Target, a THD domain-containing protein: MSFKRLKRDQGSSRAVASFLQLTASSIKQLETKGNIAVIPWTVSVQHGKAITQKENRIVVQEDGYYLVFGQVLFKSPSIVMGHIIQSWGHAGAAATSTELLRCLQEMPGETPTNTCYTAGVVQLHQGDELELVIPFRPQALISMDADSTFFGVIQLN

Starting design, a 65-residue minibinder: SREGKTIRERLRDQLAFAEDYVAEHGDAPVARLVEAIKAILASDEDPERERYVALDDGGRPVPIN

This is the structural model for those sequences.
């Protein structure tokens, strides 16, 4: 099983390994812009060159299909919490964003912690910038632990 | 490669990569990603022709639109 996976020649094909994963960091603070919370990300995994980080955004360098994923662990006492992964076209300069993925989770009343995970395949264009945001709850309490709050993209070439 | 692979075939390639990554590094976020890819592949929905769905914490599909 794992021996078969070791037969894949790492680095011989550009299509196999373009992968960027960002995680939260316990030494960073959540940022707020109006009704939107933005997580200051740290790179935890980076392979290939088709997916790069620009501040708190992920930038794709090639047209194509990508698997996008994100998780936030919420600690807020609100009834419903969630996050949105959105894209900005025109090399990040678009006037409006496009919602790619949305995650909503009911929070337990007695233990107000829950994860909200989303993943999906989306078509992106060279220069698109992806961003994970927490709308509605600018005072959201979230875990900044790297294993609990993360955001990433894998190229599907 | 653009060798006519379907999106499902491409997802299987990345599942193998992600499984190798977890086996080597034990990364919890990549382990969760492995489960997400498996759930997408287990779905009867065609990832190419239909809107791709996100999975919530319980593994249920949610619309991406």
């Amino acid at each position: 099983m794992s021996f078969k996976r070791l037969k894949r020649d790492q680095g011989s094909s550009r299509a196999v390994a373009s992968f960027l994963q960002l995680t939260a960091s316990s030494i960073k603070q959540l940022e707020t812009k109006g009704n939107i919370a933005v997580i200051p990300w740290t790179v935890s995994v980076q392979h290939g060159k088709a997916i790069t980080q620009k501040e708190n955004r992920i930038v794709v360098q090639e047209d194509g299909y990508y698997l996008v994923f994100g998780q936030v662990l919420f600690k807020s006492p609100s009834i419903v919490m969630g996050h949105i992964i959105q894209s900005w076209g025109h090399a990040g300069a678009a006037a409006t964003s496009t919602e790619l993925l949305r995650c909503l989770q009911e929070m337990p009343g007695e233990t107000p912690t829950n994860t909200c995970y989303t993943a999906g395949v989306v078509q992106l264009h060279q220069g698109d910038e992806l961003e994970l945001v927490i709308p509605f709850r600018p005072q959201a309490l979230i875990s900044m632990d790297a294993d609990s709050t993360f955001f990433g993209v894998i190229q599907l070439n | 490669s653009r060798e006519g692979k379907t999106i499902r075939e491409r997802l299987r390639d990345q599942l193998a990569f992600a499984e190798d990554y977890v086996a080597e590094h034990g990364d919890a976020p990549v382990a969760r990603l492995v489960e997400a890819i498996k759930a997408i592949l287990a779905s009867d929905e065609d990832p190419e022709r239909e809107r791709y769905v996100a999975l919530d914490d319980g593994g249920r599909p949610v619309p991406i639109n």

The site lay mostly on the target's β-strands. Binder helix 1 rested against target F19, Y65, V121, I154 and L156, while helix 2 covered target Q21, L67, F69, Y117 and F150. All structures and binding changes here were computed, and none was confirmed by measurement. Each variant was built on the best design so far, the template, which changed only where stated.

## Variant 1: F17D/I37W

Binder F17 lay against target F19, and binder I37 against target L67. Predicted affinity for F17D/I37W was far lower than the template's. The binder could not be placed reliably, leaving no contacts to interpret. A charge on a nonpolar patch or an oversized ring could each have been responsible.

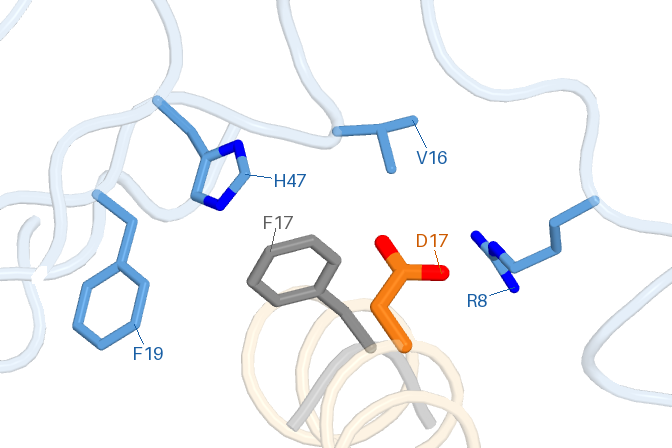
F17D overlaid on the template's pose near target R8, V16, F19 and H47, with the old side chain gray, the new one orange and target residues blue. In every panel, a dashed line is a polar contact in that particular model; the text goes by what most predictions agree on, which may be fewer bonds.

## Variant 2: A23P/D27E

Binder A23 in helix 1 had no steady contact, while loop residue D27 hydrogen-bonded to target Q21. Given A23P/D27E, the model expected greatly diminished binding. The binder shifted, and E27 lost that bond and only grazed target D147. The lost bond, or proline distorting the helix, may explain the drop.

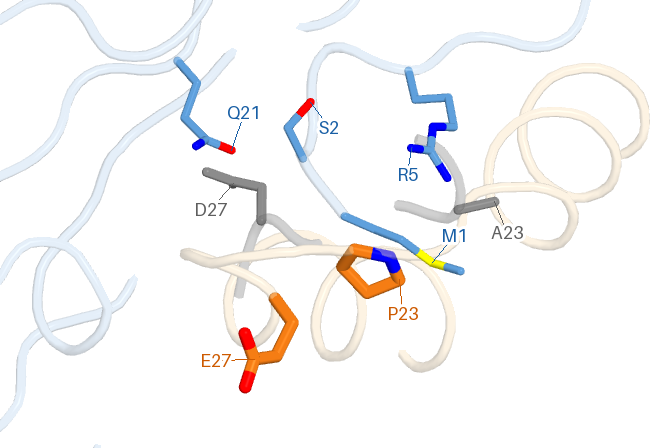
D27E and A23P, with target M1, S2, R5 and Q21.

## Variant 3: A23G/D56R

Neither binder A23 nor loop residue D56 held a steady contact. Per the model, A23G/D56R probably did not alter affinity. G23 stayed free and R56 only brushed target L104, Q105 and Y117, apparently too lightly to matter.

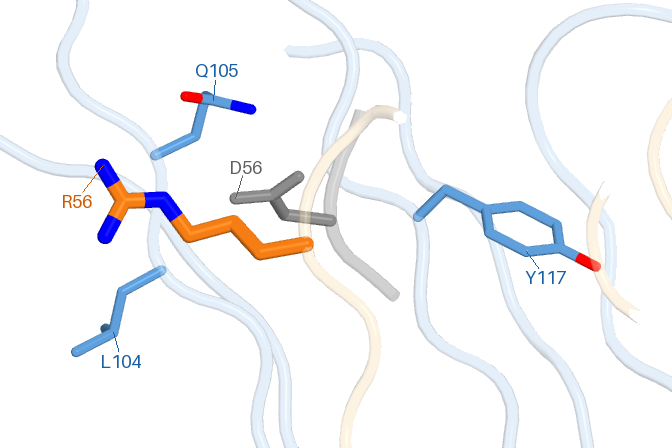
D56R beside target L104, Q105 and Y117.

## Variant 4: L55A/D56M

Binder L55 in strand 1 skimmed target Y117, T118 and A119; binder D56 had no partner. L55A/D56M was predicted to be affinity-neutral. The binder moved and neither new residue engaged the target, suggesting that this segment contributed little here.

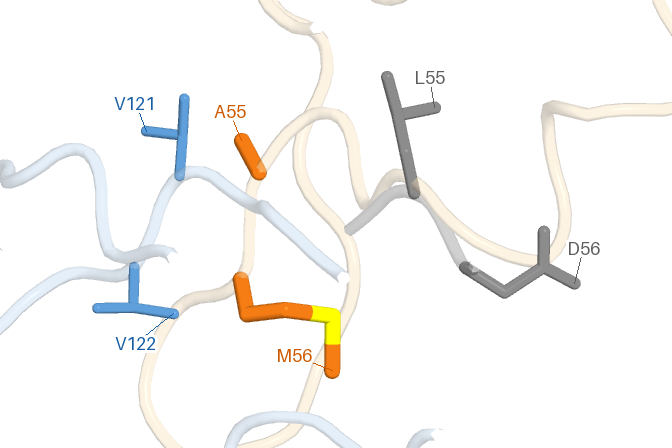
L55A and D56M, with the template overlaid on the new pose and target V121 and V122 drawn.

## Variant 5: L11Q/E19K

In helix 1, L11 sat against target V121 and L156, while binder E19 made no steady contact. Computed affinity for L11Q/E19K was far lower. In a shifted pose, Q11 kept target L156 but lost V121, and binder K19 stayed free. A polar amide probably suited this hydrophobic patch poorly, although the charge reversal may have contributed.

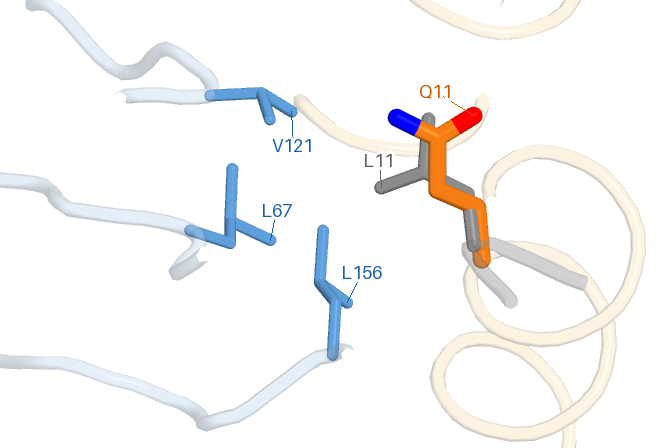
L11Q among target L67, V121 and L156.

## Variant 6: D20N/L55F

Binder D20 in helix 1 formed a salt bridge with target R5, and binder L55 lightly touched target Y117 to A119. With D20N/L55F, expected binding was essentially unaltered. N20 lost the bridge, while F55 settled against target Y117 and A119. The effects may have cancelled, or both been small.

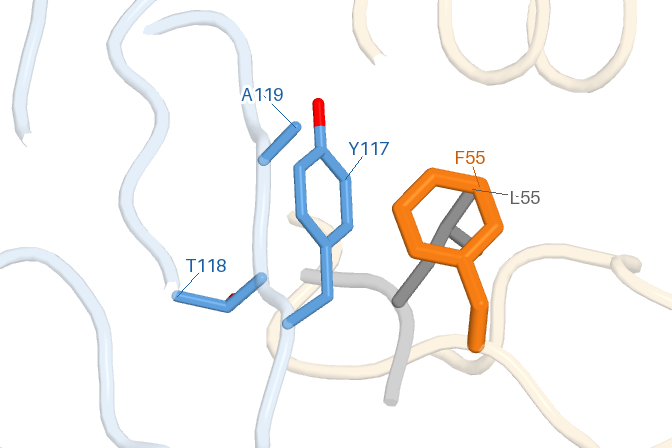
L55F beside target Y117, T118 and A119.

## Variant 7: Q14V/E48L

Binder Q14 in helix 1 contacted target I154, and binder loop residue E48 had no steady partner. Per the model, Q14V/E48L probably boosted affinity, and it became the template. The pose adjusted: V14 met target I154 and L156, L48 met target Y65, V121 and V122, and binder R49 formed a backbone hydrogen bond with target V121. Replacing polar side chains beside hydrophobic surface plausibly helped, though neither mutation was tested alone.

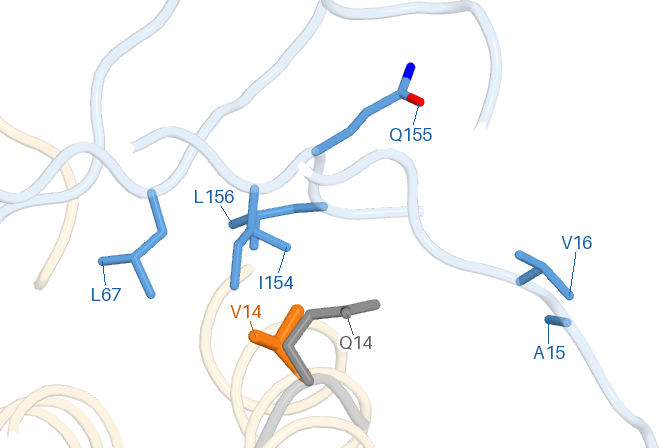
Q14V near target L67, I154 and L156.

## Variant 8: L48D/R51H

Binder L48 covered target Y65, V121 and V122, while R51 in binder strand 1 was unengaged. Predicted affinity for L48D/R51H was similar to the template's. Neither new residue held a contact, and binder R49 lost its backbone bond, so these loop contacts seemed dispensable.

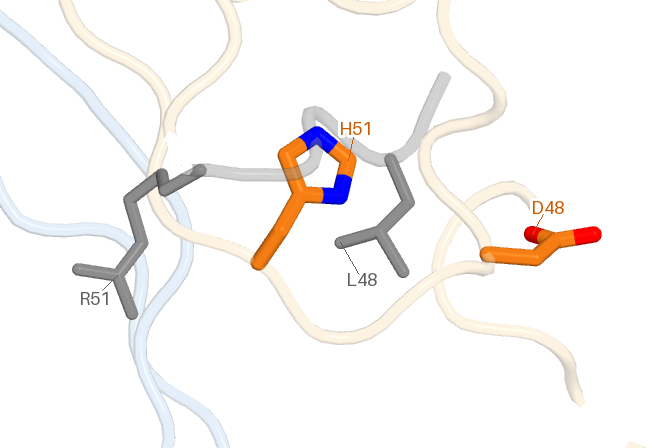
L48D and R51H, with the template overlaid on the new pose and no target residue close enough to draw.

## Variant 9: D27T/A36L

Binder D27 bonded to target Q21, and A36 in helix 2 faced target Y117. Given D27T/A36L, the model expected diminished binding. T27 lost the bond, and L36 reached target L67, Y117 and A119 as the binder shifted. The missing bond or crowding by leucine may have outweighed the added contacts.

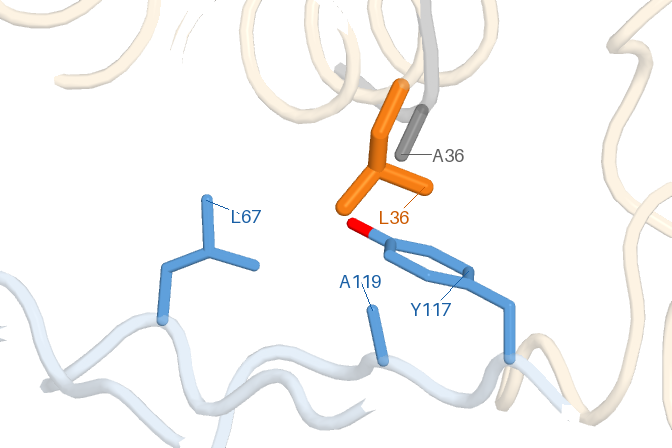
A36L with target L67, Y117 and A119.

## Variant 10: V14A/G58E

Binder V14 lay against target I154 and L156, and G58 in binder strand 2 grazed target P135 and F136. V14A/G58E was modelled as affinity-neutral. A14 kept only faint contact, while E58 hydrogen-bonded to target N35. Either a small side chain sufficed at position 14 or gains elsewhere compensated.

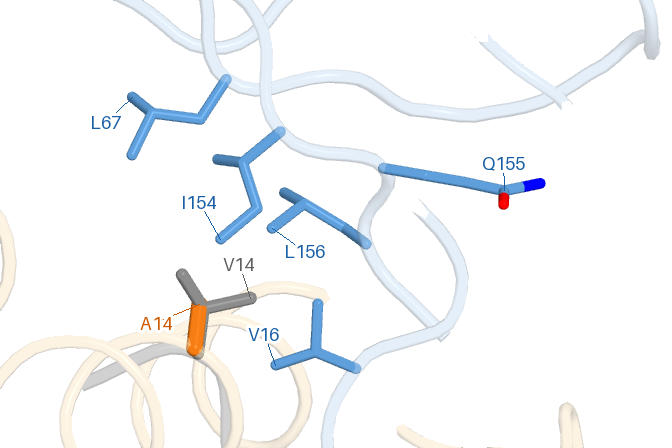
V14A near target L67, I154 and L156.

## Variant 11: R32L/R51Q

R32 in helix 2 lay across target Y117 and F150; binder R51 had no steady partner. Per the model, R32L/R51Q probably left affinity unchanged. L32 kept only target Y117, and Q51 brushed target G120. The shifted binder traded a backbone bond to target V121 for one to target A119, perhaps an even exchange.

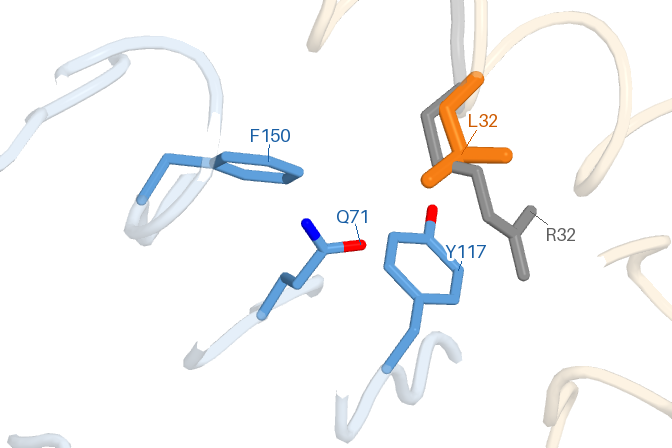
R32L with target Q71, Y117 and F150.

## Variant 12: V14L/V53N

Binder V14 touched target I154 and L156, and V53 in binder strand 1 shared a backbone bond with target E99. Computed affinity for V14L/V53N was similar. L14 met target L67 and I154, while N53 disengaged. A shift in pose apparently accommodated the larger leucine.

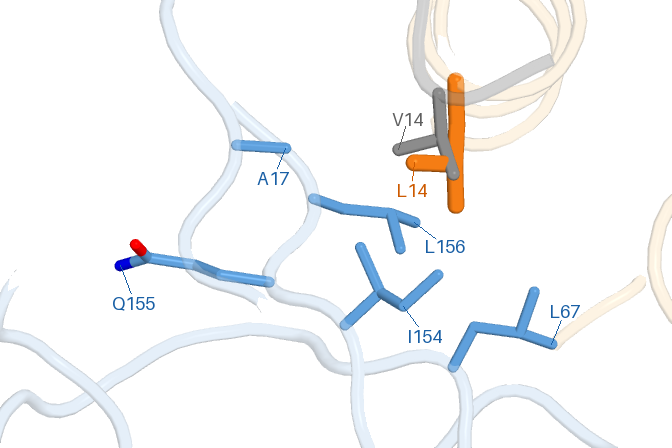
V14L among target L67, I154 and L156.

## Variant 13: L11V/L48E

Binder L11 contacted target L67, V121 and L156, and binder L48 contacted target Y65, V121 and V122. With L11V/L48E, expected binding was about the same. V11 only grazed target V121 and L156, and E48 made no steady contact. Position 11 seemed to tolerate a smaller residue that stayed nonpolar.

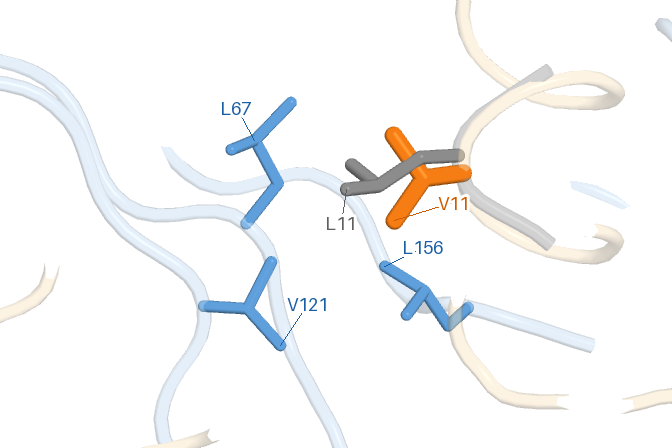
L11V with target L67, V121 and L156.

## Variant 14: V53S/R60K

Binder V53 had its backbone bond to target E99, and R60 in binder strand 2 leaned on target F136. V53S/R60K was predicted to be affinity-neutral. K60 came free as the pose shifted, but S53 hydrogen-bonded to target T118, and binder R51 to the backbone of target L100 and V121. Gains and losses probably balanced.

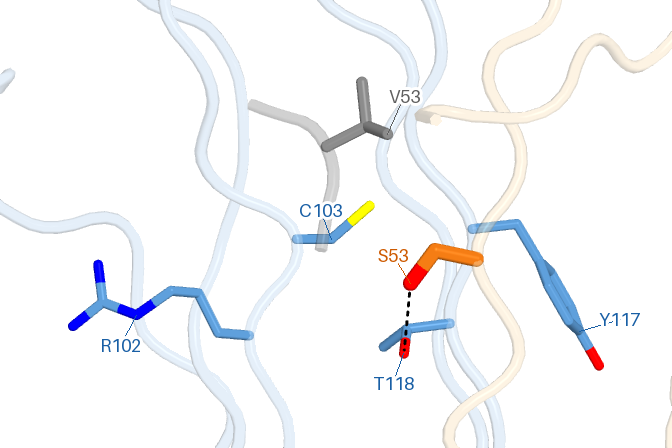
V53S near target R102, C103, Y117 and T118, with the template overlaid on the new pose.

## Variant 15: R51Q/D56N

Neither R51 in binder strand 1 nor D56 in the following loop held a steady contact. Per the model, R51Q/D56N probably raised affinity, and it became the template.

In the shifted pose, Q51 rested on target L101 and hydrogen-bonded to target T118 and the R102 backbone. N56 bonded to target N114 and T115, and binder Y52 gained backbone bonds to target T118 and A119. The two amides, each able to donate and accept hydrogen bonds, likely fastened strand 1 along the target's strand. R51Q had brought no predicted gain alongside R32L, so N56 or the pairing may have mattered.

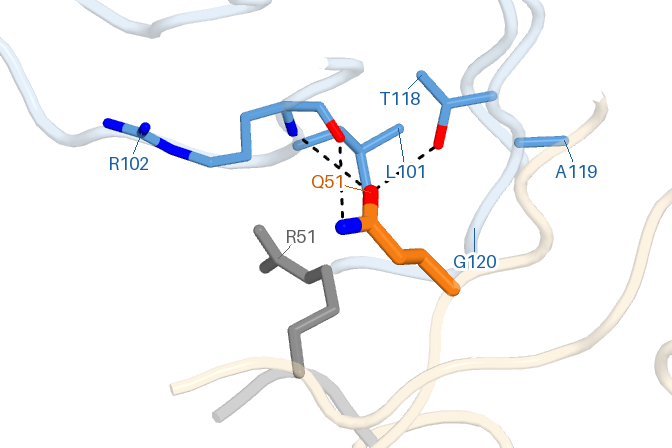
R51Q near target L101, R102 and T118, with the template overlaid on the new pose.

## Variant 16: V14L/P47L

Binder V14 touched target I154, and binder loop residue P47 skimmed target V121. Predicted affinity for V14L/P47L was far lower. The binder adopted a different pose, with L14 on target L67 and L47 grazing target A146. Since V14L had been tolerated earlier, losing proline's rigidity was the likelier cause, though the templates differed.

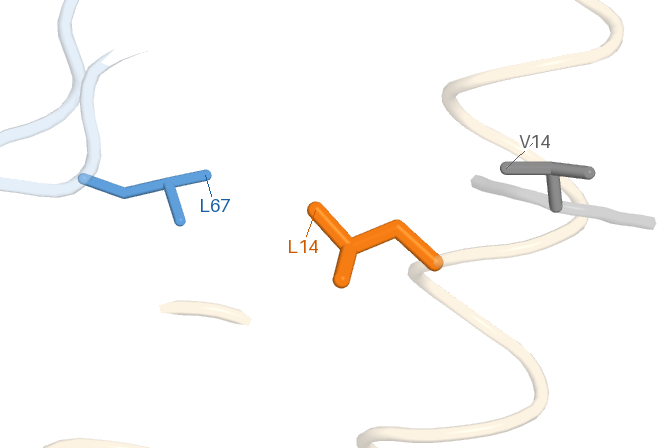
V14L beside target L67, with the template overlaid on the new pose.

## Variant 17: I37F/Q51Y

I37 in helix 2 sat on target L67, and binder Q51 engaged target L101, R102 and T118. Given I37F/Q51Y, the model expected sharply diminished binding. The binder shifted, with F37 reaching target L67 and A119 and Y51 holding no contact. Losing glutamine's bonds probably hurt, and bulk at position 37 may have too.

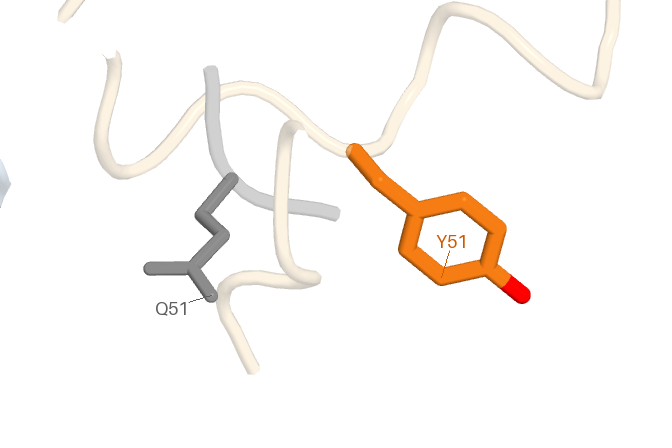
Q51Y, with the template overlaid on the new pose and no target residue close enough to draw.

## Variant 18: R32L/Y52F

Binder R32 spanned target Y117 and F150. Binder Y52 also touched target Y117, its backbone bonding to target T118 and A119. R32L/Y52F was modelled as affinity-reducing. L32 lost target F150, F52 kept its backbone bonds but left target Y117, and binder N56 lost some bonding to target T115. R32L had been tolerated on an earlier template, which pointed tentatively to Y52F.

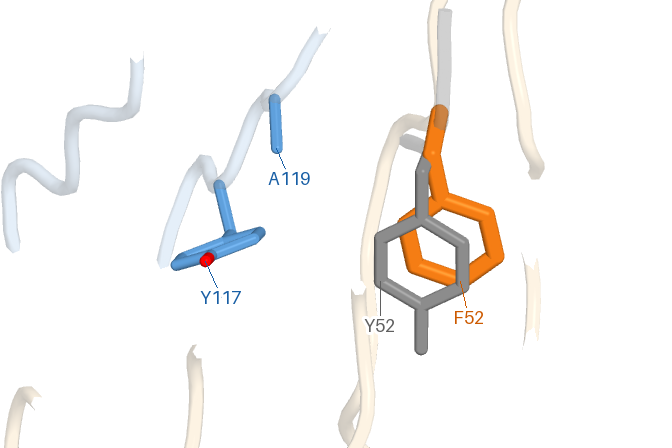
Y52F beside target Y117 and A119.

## The final design

The best design by prediction was variant 15, carrying Q14V/E48L/R51Q/D56N: SREGKTIRERLRDVLAFAEDYVAEHGDAPVARLVEAIKAILASDEDPLREQYVALNDGGRPVPIN

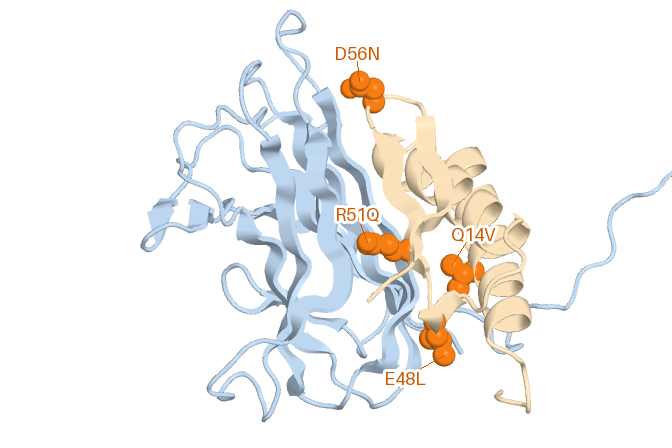
The final complex, with the target pale blue, the binder pale orange and side chains that differ from the start as orange spheres.

## What the target wants

The predictions favored nonpolar helix faces over the target's hydrophobic surface: binder I7, L11 and V14 on the patch around target V121, I154 and L156, binder F17 and V30 on target F19, and binder L33 and I37 on target L67. Binder D27 supplied a hydrogen bond to target Q21, whereas binder L48 appeared replaceable. They also favored pairing binder strand 1 with target Y117 to A119, with tyrosine at binder position 52 and neutral amides at 51 and 56.

Mutations came in pairs, so the cautions remain inferences. On the binder, the predictions argued against polar residues at 11 and 17, added bulk at 36 and 37, replacing D27 or P47, proline at 23, and tyrosine at 51.